Designing a minibinder for a bacterial CoA-binding domain protein

How can a small helical protein cover a surface that is partly greasy and partly charged? This site on a bacterial CoA-binding domain protein mixes tyrosine, proline, glycine and valine with acidic and basic side chains, many of them in loops. A binder has to shield the nonpolar parts from water without leaving buried polar groups short of partners.

The target sequence is: MKNEKVVILGASDKSDRYSYKAMKMLEENGHEVILVHPTLESVEGKKVLHSLSDVKDSVDTLTMYVNPKISSTMKNEIVALRPKRVILNPGTENSELESVLKKAGISCEHACTLVLLTTDQF

The starting binder, 63 residues long, is: DRLKRELKRLERMIDAVLAKMRGPRAMWYRFHSVVFKAQDGDEDELRKGIGELKELLAIVRAQ

The predicted pose of the binder on its target:
């Protein structure tokens, strides 16, 4: 099993949200999960960071669960994070962000994190 | 309130059908995109999402 350090941007404490389900499934698959949300304090005892700039470790995957309006305001922070790849989950597509990531040499893909995990393609 | 409950009901139905048929990645992607865009939407966005989920449900049941 390849263990990744994964940042979830748009974490949620609501168990019916895709980002919550992704957190649970990533942990079940042995990945380290870092949660980011501007106001949420914790999820099931796990600390939530309020900014990408608070992430101190190297990041293998950044998985996006924020709408494009929000992610457009965060282009510089995402580039500064330097994840090995960015996953734009369904409904989060942002061509402006994709262009910036390409220019910065950061891999970006449109995929459903949950489907990648359930099909062993994460 | 009523629209959010209906969206959630359709979500559960489609999730179950796609899981049972081992639905293709493109169908899961379309399904999740509709839910994500609608779940925090206003009444118009919720109604649009509900309509799109009803259409998707009919498609997956015809498989």
């Amino acid at each position: 099993m390849k263990n990744e350090k994964v940042v979830i941007l748009g974490a949620s404490d609501k168990s019916d949200r895709y980002s919550y389900k992704a957190m649970k499934m990533l942990e079940e698959n042995g990945h380290e999960v870092i949660l980011v949300h501007p106001t949420l304090e914790s999820v099931e005892g796990k600390k939530v960071l309020h900014s990408l700039s608070d992430v101190k470790d190297s990041v293998d995957t950044l998985t996006m669960y924020v709408n494009p309006k929000i992610s457009s305001t965060m282009k510089n922070e995402i580039v500064a994070l330097r994840p090995k790849r960015v996953i734009l989950n369904p409904g989060t597509e942002n061509s402006e962000l994709e262009s910036v990531l390409k220019k910065a040499g950061i891999s970006c893909e449109h995929a459903c994190t949950l489907v990648l995990l359930t099909t062993d393609q994460f | 309130d009523r629209l959010k409950r209906e969206l959630k009901r359709l979500e559960r139905m489609i999730d179950a059908v796609l899981a049972k048929m081992r639905g293709p990645r493109a169908m899961w992607y379309r399904f999740h995109s509709v839910v994500f865009k609608a779940q925090d939407g206003d009444e118009d966005e919720l109604r649009k999402g509900i309509g799109e989920l009803k259409e998707l449900l009919a498609i997956v049941r015809a498989q």

All structures and outcomes described here are computed predictions, and none comes from an experiment. Each design applies mutations to the current lead, meaning the best binder so far, and is compared with it.

1. What happens when Arg25Ile puts a nonpolar side chain in the binder's second helix? Result: the design ranks about level with the start, which remains the current lead. Arg25 rests against the target's Val115 and hydrogen-bonds to its Gln121. Isoleucine keeps the Val115 contact but cannot form the hydrogen bond, which suggests that this bond adds little on balance.

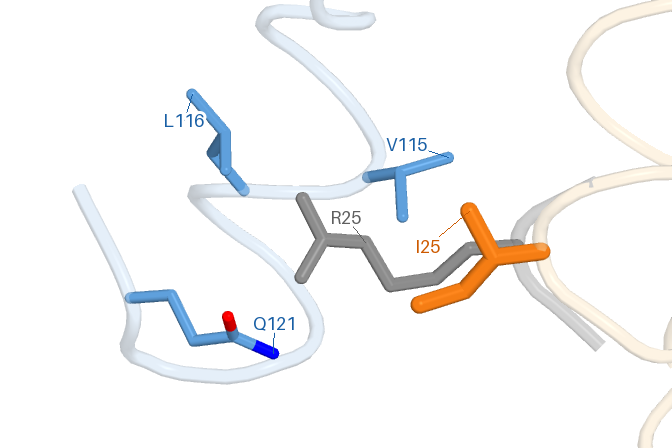
Arg25Ile beside target Val115, Leu116 and Gln121, with the old side chain in gray, the new one in orange and target residues in blue. These views use one predicted model apiece and draw its polar contacts as dashes; the text counts only contacts that most of the models share.

2. How does Phe31Leu, which exchanges a ring for a smaller aliphatic group in the second helix, fare? Result: predicted affinity is higher, and the design becomes the current lead. Both side chains only graze the target's Tyr18, so the contacts do not explain the gain. One possibility is that a smaller residue lets the helix settle more comfortably against the site.

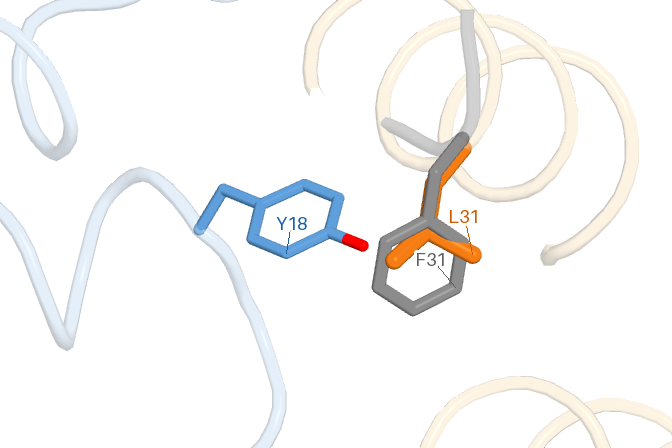
Phe31Leu with the target's Tyr18.

3. What follows from Tyr29Arg/Val35Phe, both on the target-facing side of the second helix? Result: a predicted loss, and neither mutation is kept. Tyr29 lies against the target's Pro90 and Ala111 and hydrogen-bonds to its Glu93, whereas arginine retains only Pro90. Phe35 meets the target's Tyr18 as valine does. Poorer packing at 29 or extra bulk at 35 could be responsible, and the pair does not separate them.

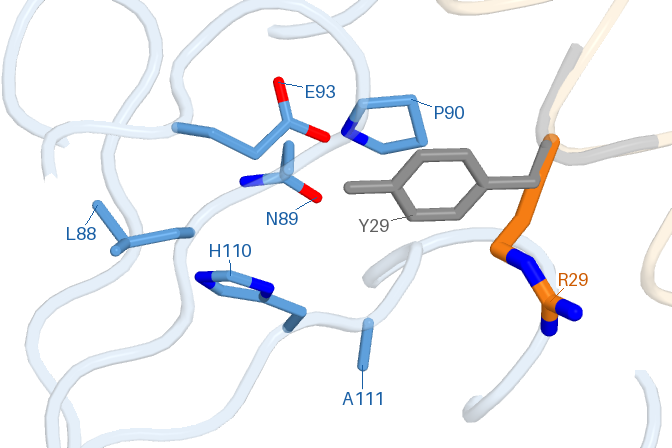
Tyr29Arg among target Leu88, Asn89, Pro90, Glu93, His110 and Ala111.

4. Val35Leu/Gln39Trp enlarges two side chains late in the second helix. Where does this design rank? Result: far lower, so the current lead stands. Leu35 still touches the target's Tyr18, and Trp39 its Arg17. However, the binder's Asp40 loses its salt bridge to Arg17 and hydrogen-bonds to the target's Asn67, which binder Phe36 now touches too. The added bulk may rearrange this end of the interface, though neither mutation can be blamed alone.

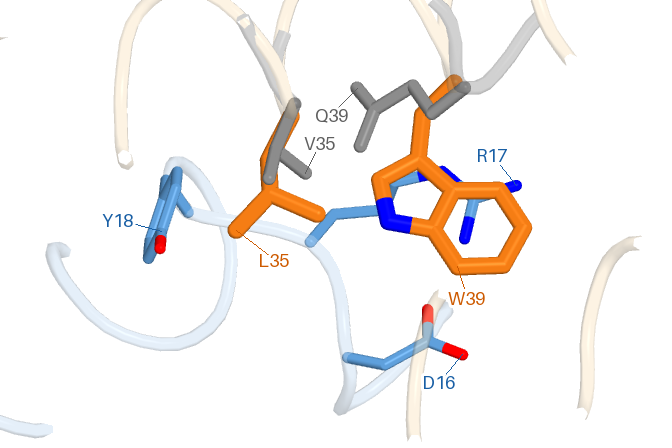
Val35Leu/Gln39Trp near target Asp16, Arg17 and Tyr18.

5. What is the effect of Asp40Ala, in the loop just after the second helix? Result: the design is predicted to bind more weakly, and Asp40 stays. Aspartate forms a salt bridge with the target's Arg17, while alanine makes no lasting contact with the target. The binder's Gln39 gains a hydrogen bond to the backbone of target Asp16, but this apparently does not make up for the missing charge pair.

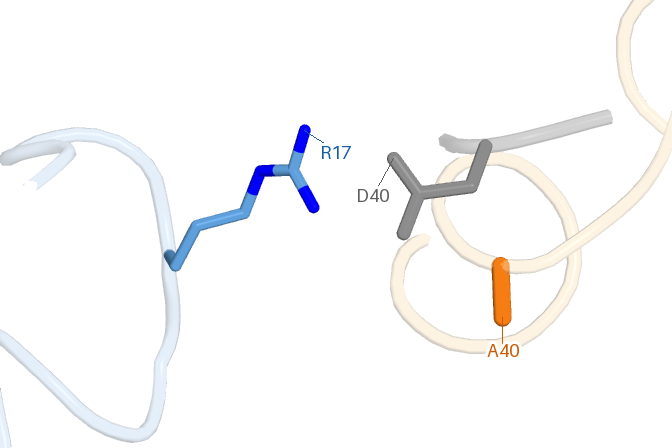
Asp40Ala with the target's Arg17.

6. Phe36Val replaces an aromatic ring in the second helix with a short, branched group. How does the prediction respond? Result: a large predicted loss, and the mutation is dropped. Phe36 nestles against the target's Tyr65, Val66, Gly91 and Thr92; valine reaches none of them and touches Tyr18 instead. The binder's Ser33 and Lys37 also lose contact with target Pro90 and Gly91, respectively, although its Gln39 gains a hydrogen bond to the target's Asp16 backbone. The ring probably both fills this patch and seats the surrounding helix.

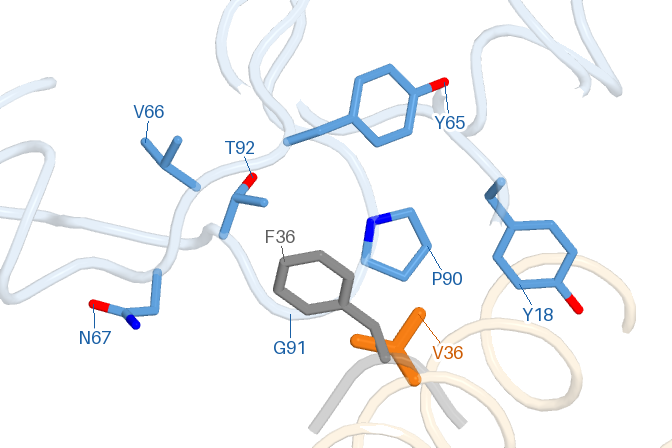
Phe36Val among target Tyr18, Tyr65, Val66, Pro90, Gly91 and Thr92.

7. What does His32Leu do in the middle of the second helix? Result: the design ranks far below the current lead and is set aside. His32 sits against the target's Tyr18, Pro90 and Cys112. With leucine, the binder cannot be placed reliably on the target, so there are no new contacts to interpret. Histidine's flat, polar ring may suit this spot in a way that an aliphatic side chain does not.

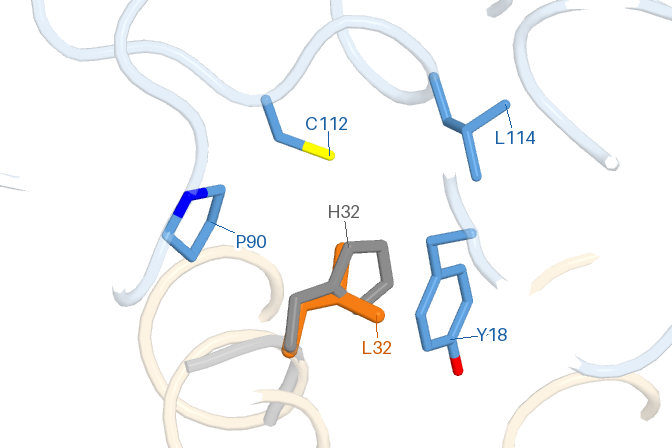
His32Leu beside target Tyr18, Pro90, Cys112 and Leu114.

8. How does Tyr29His, a change to a smaller ring in the second helix, compare? Result: predicted affinity is essentially unchanged, and Tyr29 is retained. Histidine preserves the contacts with the target's Pro90 and Ala111 but gives up the hydrogen bond to its Glu93. Covering that nonpolar surface with a ring therefore seems to matter more than the bond.

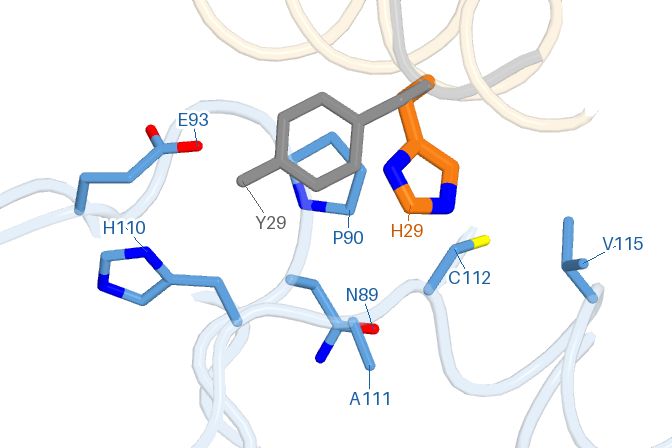
Tyr29His near target Pro90, Glu93, Ala111 and their neighbours.

9. Leu31Trp brings the largest aromatic side chain to binder position 31. What is the outcome? Result: predicted affinity is much lower, so leucine stays. Leu31 only brushes the target's Tyr18, and the tryptophan design yields no trustworthy bound arrangement. Since leucine also outranks phenylalanine, a reasonable inference is that room is limited here. A residue can apparently disturb an interface even when it contributes little direct contact.

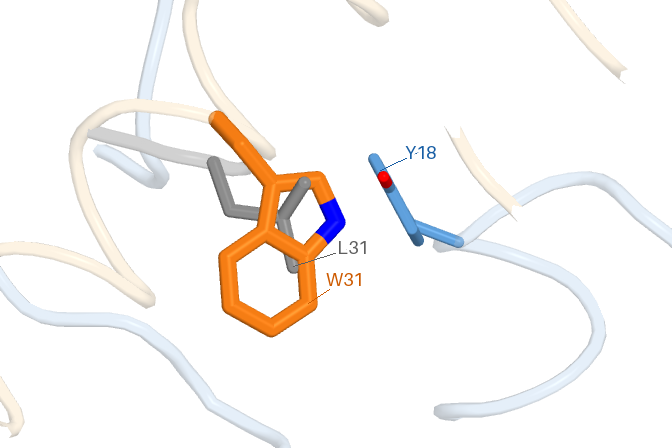
Leu31Trp with the target's Tyr18.

10. What comes of Phe36Asn, which places a small polar amide in the second helix? Result: the design is predicted to bind far more weakly and is not carried forward. Phenylalanine's contacts with target Tyr65, Val66, Gly91 and Thr92 give way to a complex too uncertain to read. Nonpolar valine and polar asparagine both do badly, which points to a need for the ring's size and shape.

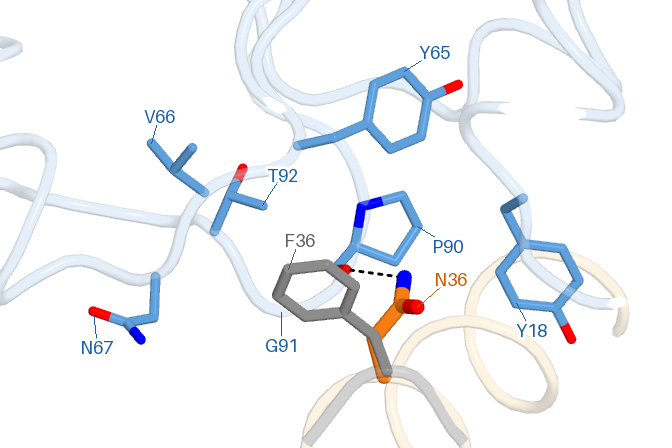
Phe36Asn among target Tyr18, Tyr65, Val66, Asn67, Gly91 and Thr92.

11. Where does His32Ile, with a side chain that branches next to the helix backbone, place the design? Result: it ranks lower, and His32 remains. Isoleucine touches the same target residues, Tyr18, Pro90 and Cys112, but contacts shift elsewhere. In the binder's first helix, Lys8 stops resting against target Asp16, and Glu11 loses its hydrogen bond to Tyr18 and approaches the like-charged Asp16. Binder Asp15 gains a salt bridge with target Lys21, while binder Tyr29 switches its hydrogen bond from target Glu93 to the Cys112 backbone. Taken with the leucine result, this suggests that histidine helps set how the whole binder sits.

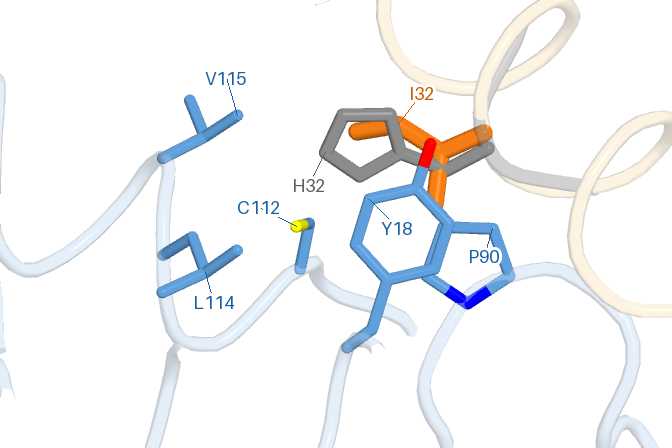
His32Ile beside target Tyr18, Pro90, Cys112, Leu114 and Val115.

12. Asp1Ser/Arg25Glu removes a side-chain charge at the binder's amino terminus and reverses another in the second helix. How does it fare? Result: a predicted gain, and both mutations enter the current lead. Position 1 has no persistent target contact before or after. Glu25 keeps the contact with target Val115 but lacks the hydrogen bonds that arginine makes to Thr119 and Gln121 in the preceding lead. The contacts offer no explanation for the gain, and neither mutation can take sole credit.

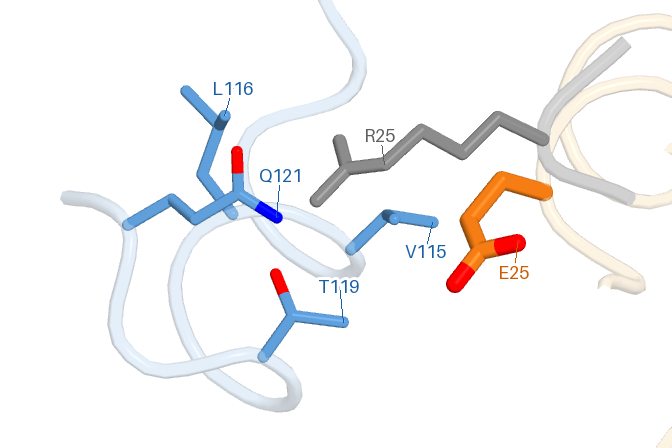
Arg25Glu near target Val115, Leu116, Thr119 and Gln121.

13. What changes when Gln39Glu turns an amide into an acid at the end of the second helix? Result: the ranking hardly moves, and Gln39 is kept. Both residues lie alongside the target's Arg17, and glutamate adds a salt bridge to it. Meanwhile the binder's Lys4 comes close to that same positive charge. This repulsion, or the cost of drawing a carboxylate out of water, may offset the new attraction.

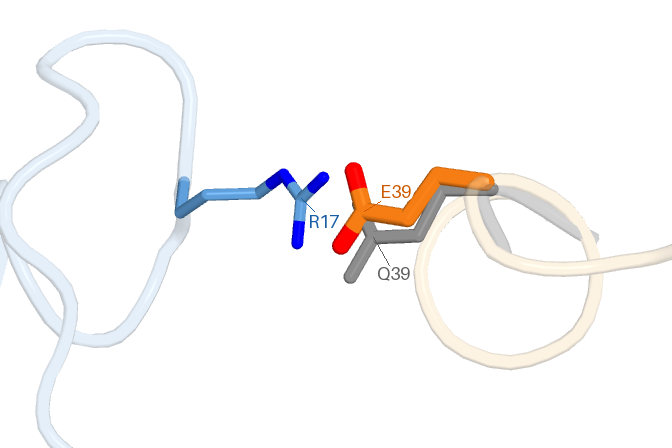
Gln39Glu with the target's Arg17.

14. How does the design respond to Trp28Ile, which trims a bulky side chain in the second helix? Result: it is predicted to bind more tightly and takes over as the current lead. Isoleucine contacts the target's Val115 just as tryptophan does, and binder Lys8 loses a hydrogen bond to the backbone of target Asp16. Neither observation accounts for the gain, though a compact aliphatic group may fit against valine more easily.

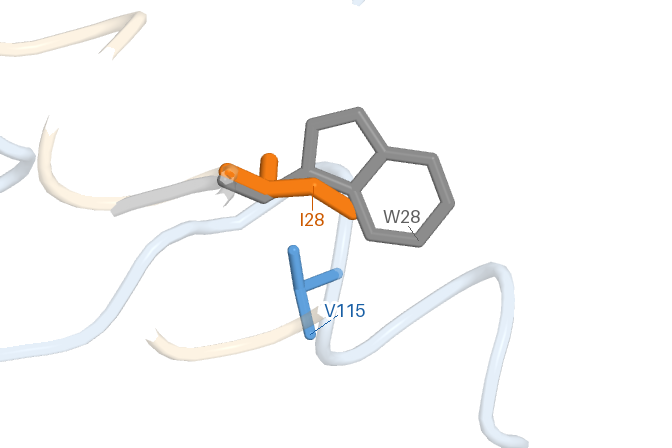
Trp28Ile with the target's Val115.

15. Glu25Trp swaps an acid for a broad ring early in the second helix. What follows? Result: no appreciable change in predicted affinity, so Glu25 stays. Glutamate touches the target's Val115, and tryptophan extends that contact to Thr118 and Thr119, while binder His32 loses touch with target Cys112. These changes may cancel, or position 25 may simply be tolerant, as the earlier isoleucine design also suggests.

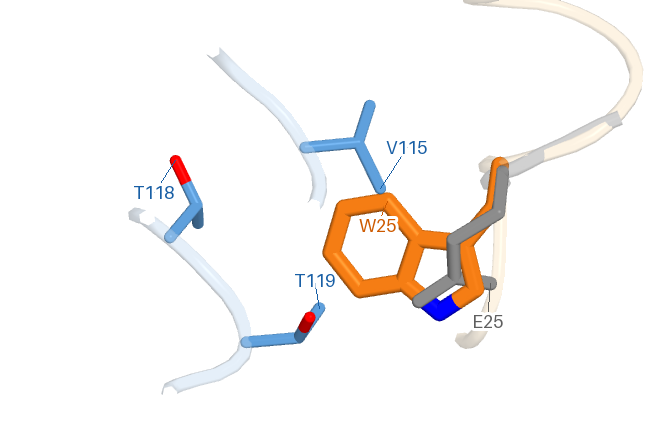
Glu25Trp beside target Val115, Thr118 and Thr119.

16. What does Lys8Arg, an exchange of basic residues in the first helix, do to the ranking? Result: the design is roughly tied with the current lead, which keeps Lys8. Lysine forms a salt bridge with the target's Asp16. Arginine preserves it, leans against Asp16 and hydrogen-bonds to its backbone, but also sits near the target's positive Arg17. The added attraction and repulsion plausibly balance.

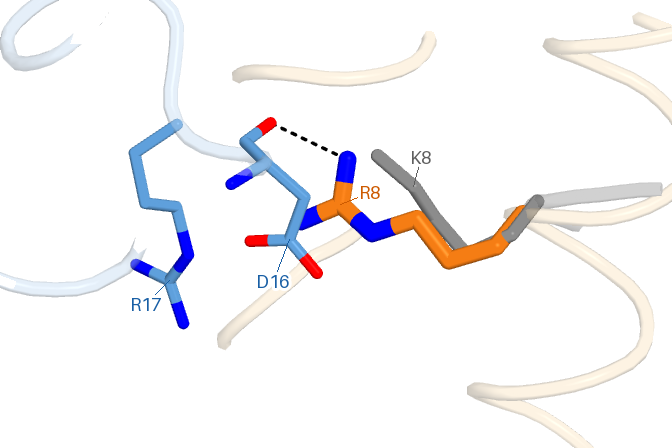
Lys8Arg near target Asp16 and Arg17.

17. How does Leu31Val, which shortens this second-helix side chain by a carbon, compare? Result: it ranks about the same, and Leu31 is retained. Valine, like leucine, only skims the target's Tyr18. Binder Lys8 gains a hydrogen bond to the target's Asp16 backbone, and binder His32 loses its contact with target Cys112. Across the residues tried at 31, avoiding a bulky ring appears to count for more than the choice of aliphatic group.

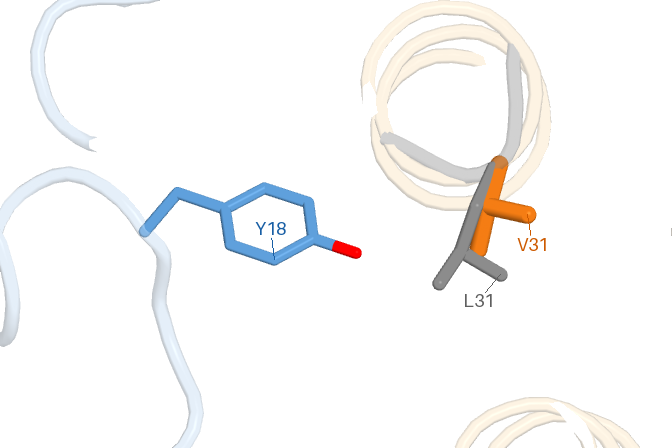
Leu31Val with the target's Tyr18.

The best design overall is design 14, which carries Asp1Ser/Arg25Glu/Trp28Ile/Phe31Leu. It ranks far higher than the start, and its interface is predicted with confidence.

Its sequence is: SRLKRELKRLERMIDAVLAKMRGPEAMIYRLHSVVFKAQDGDEDELRKGIGELKELLAIVRAQ

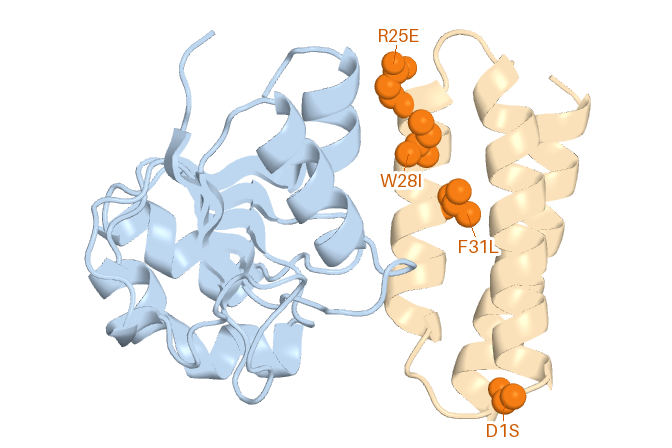
The whole final complex, with the target in pale blue, the binder in pale orange and the side chains that differ from the start as orange spheres.

What, then, does this target want from a binder? The predictions favor a helix that presents phenylalanine at 36 to the target's Tyr65, Val66, Gly91 and Thr92, and histidine at 32 to its Tyr18, Pro90 and Cys112, followed by an aspartate at 40 to pair with its Arg17. A ring at binder position 29, either tyrosine or histidine, covers target Pro90 and Ala111. From the first helix, a basic residue at 8 meets target Asp16, and Glu11 hydrogen-bonds to target Tyr18, although no design tests their removal.

Around this core, the predictions favor modest aliphatic side chains: isoleucine at 28 against target Val115, and leucine or valine at 31. Position 25 accepts varied chemistry. They disfavor small residues at 36, aliphatic replacements at 32, loss of the acid at 40 and bulky rings at 28 or 31. Enlarging binder Val35 also calls for caution, though that evidence comes only from paired mutations. Extra contacts at 8, 25 or 39 bring no predicted gain by themselves, so preserving the fit of the central residues comes first.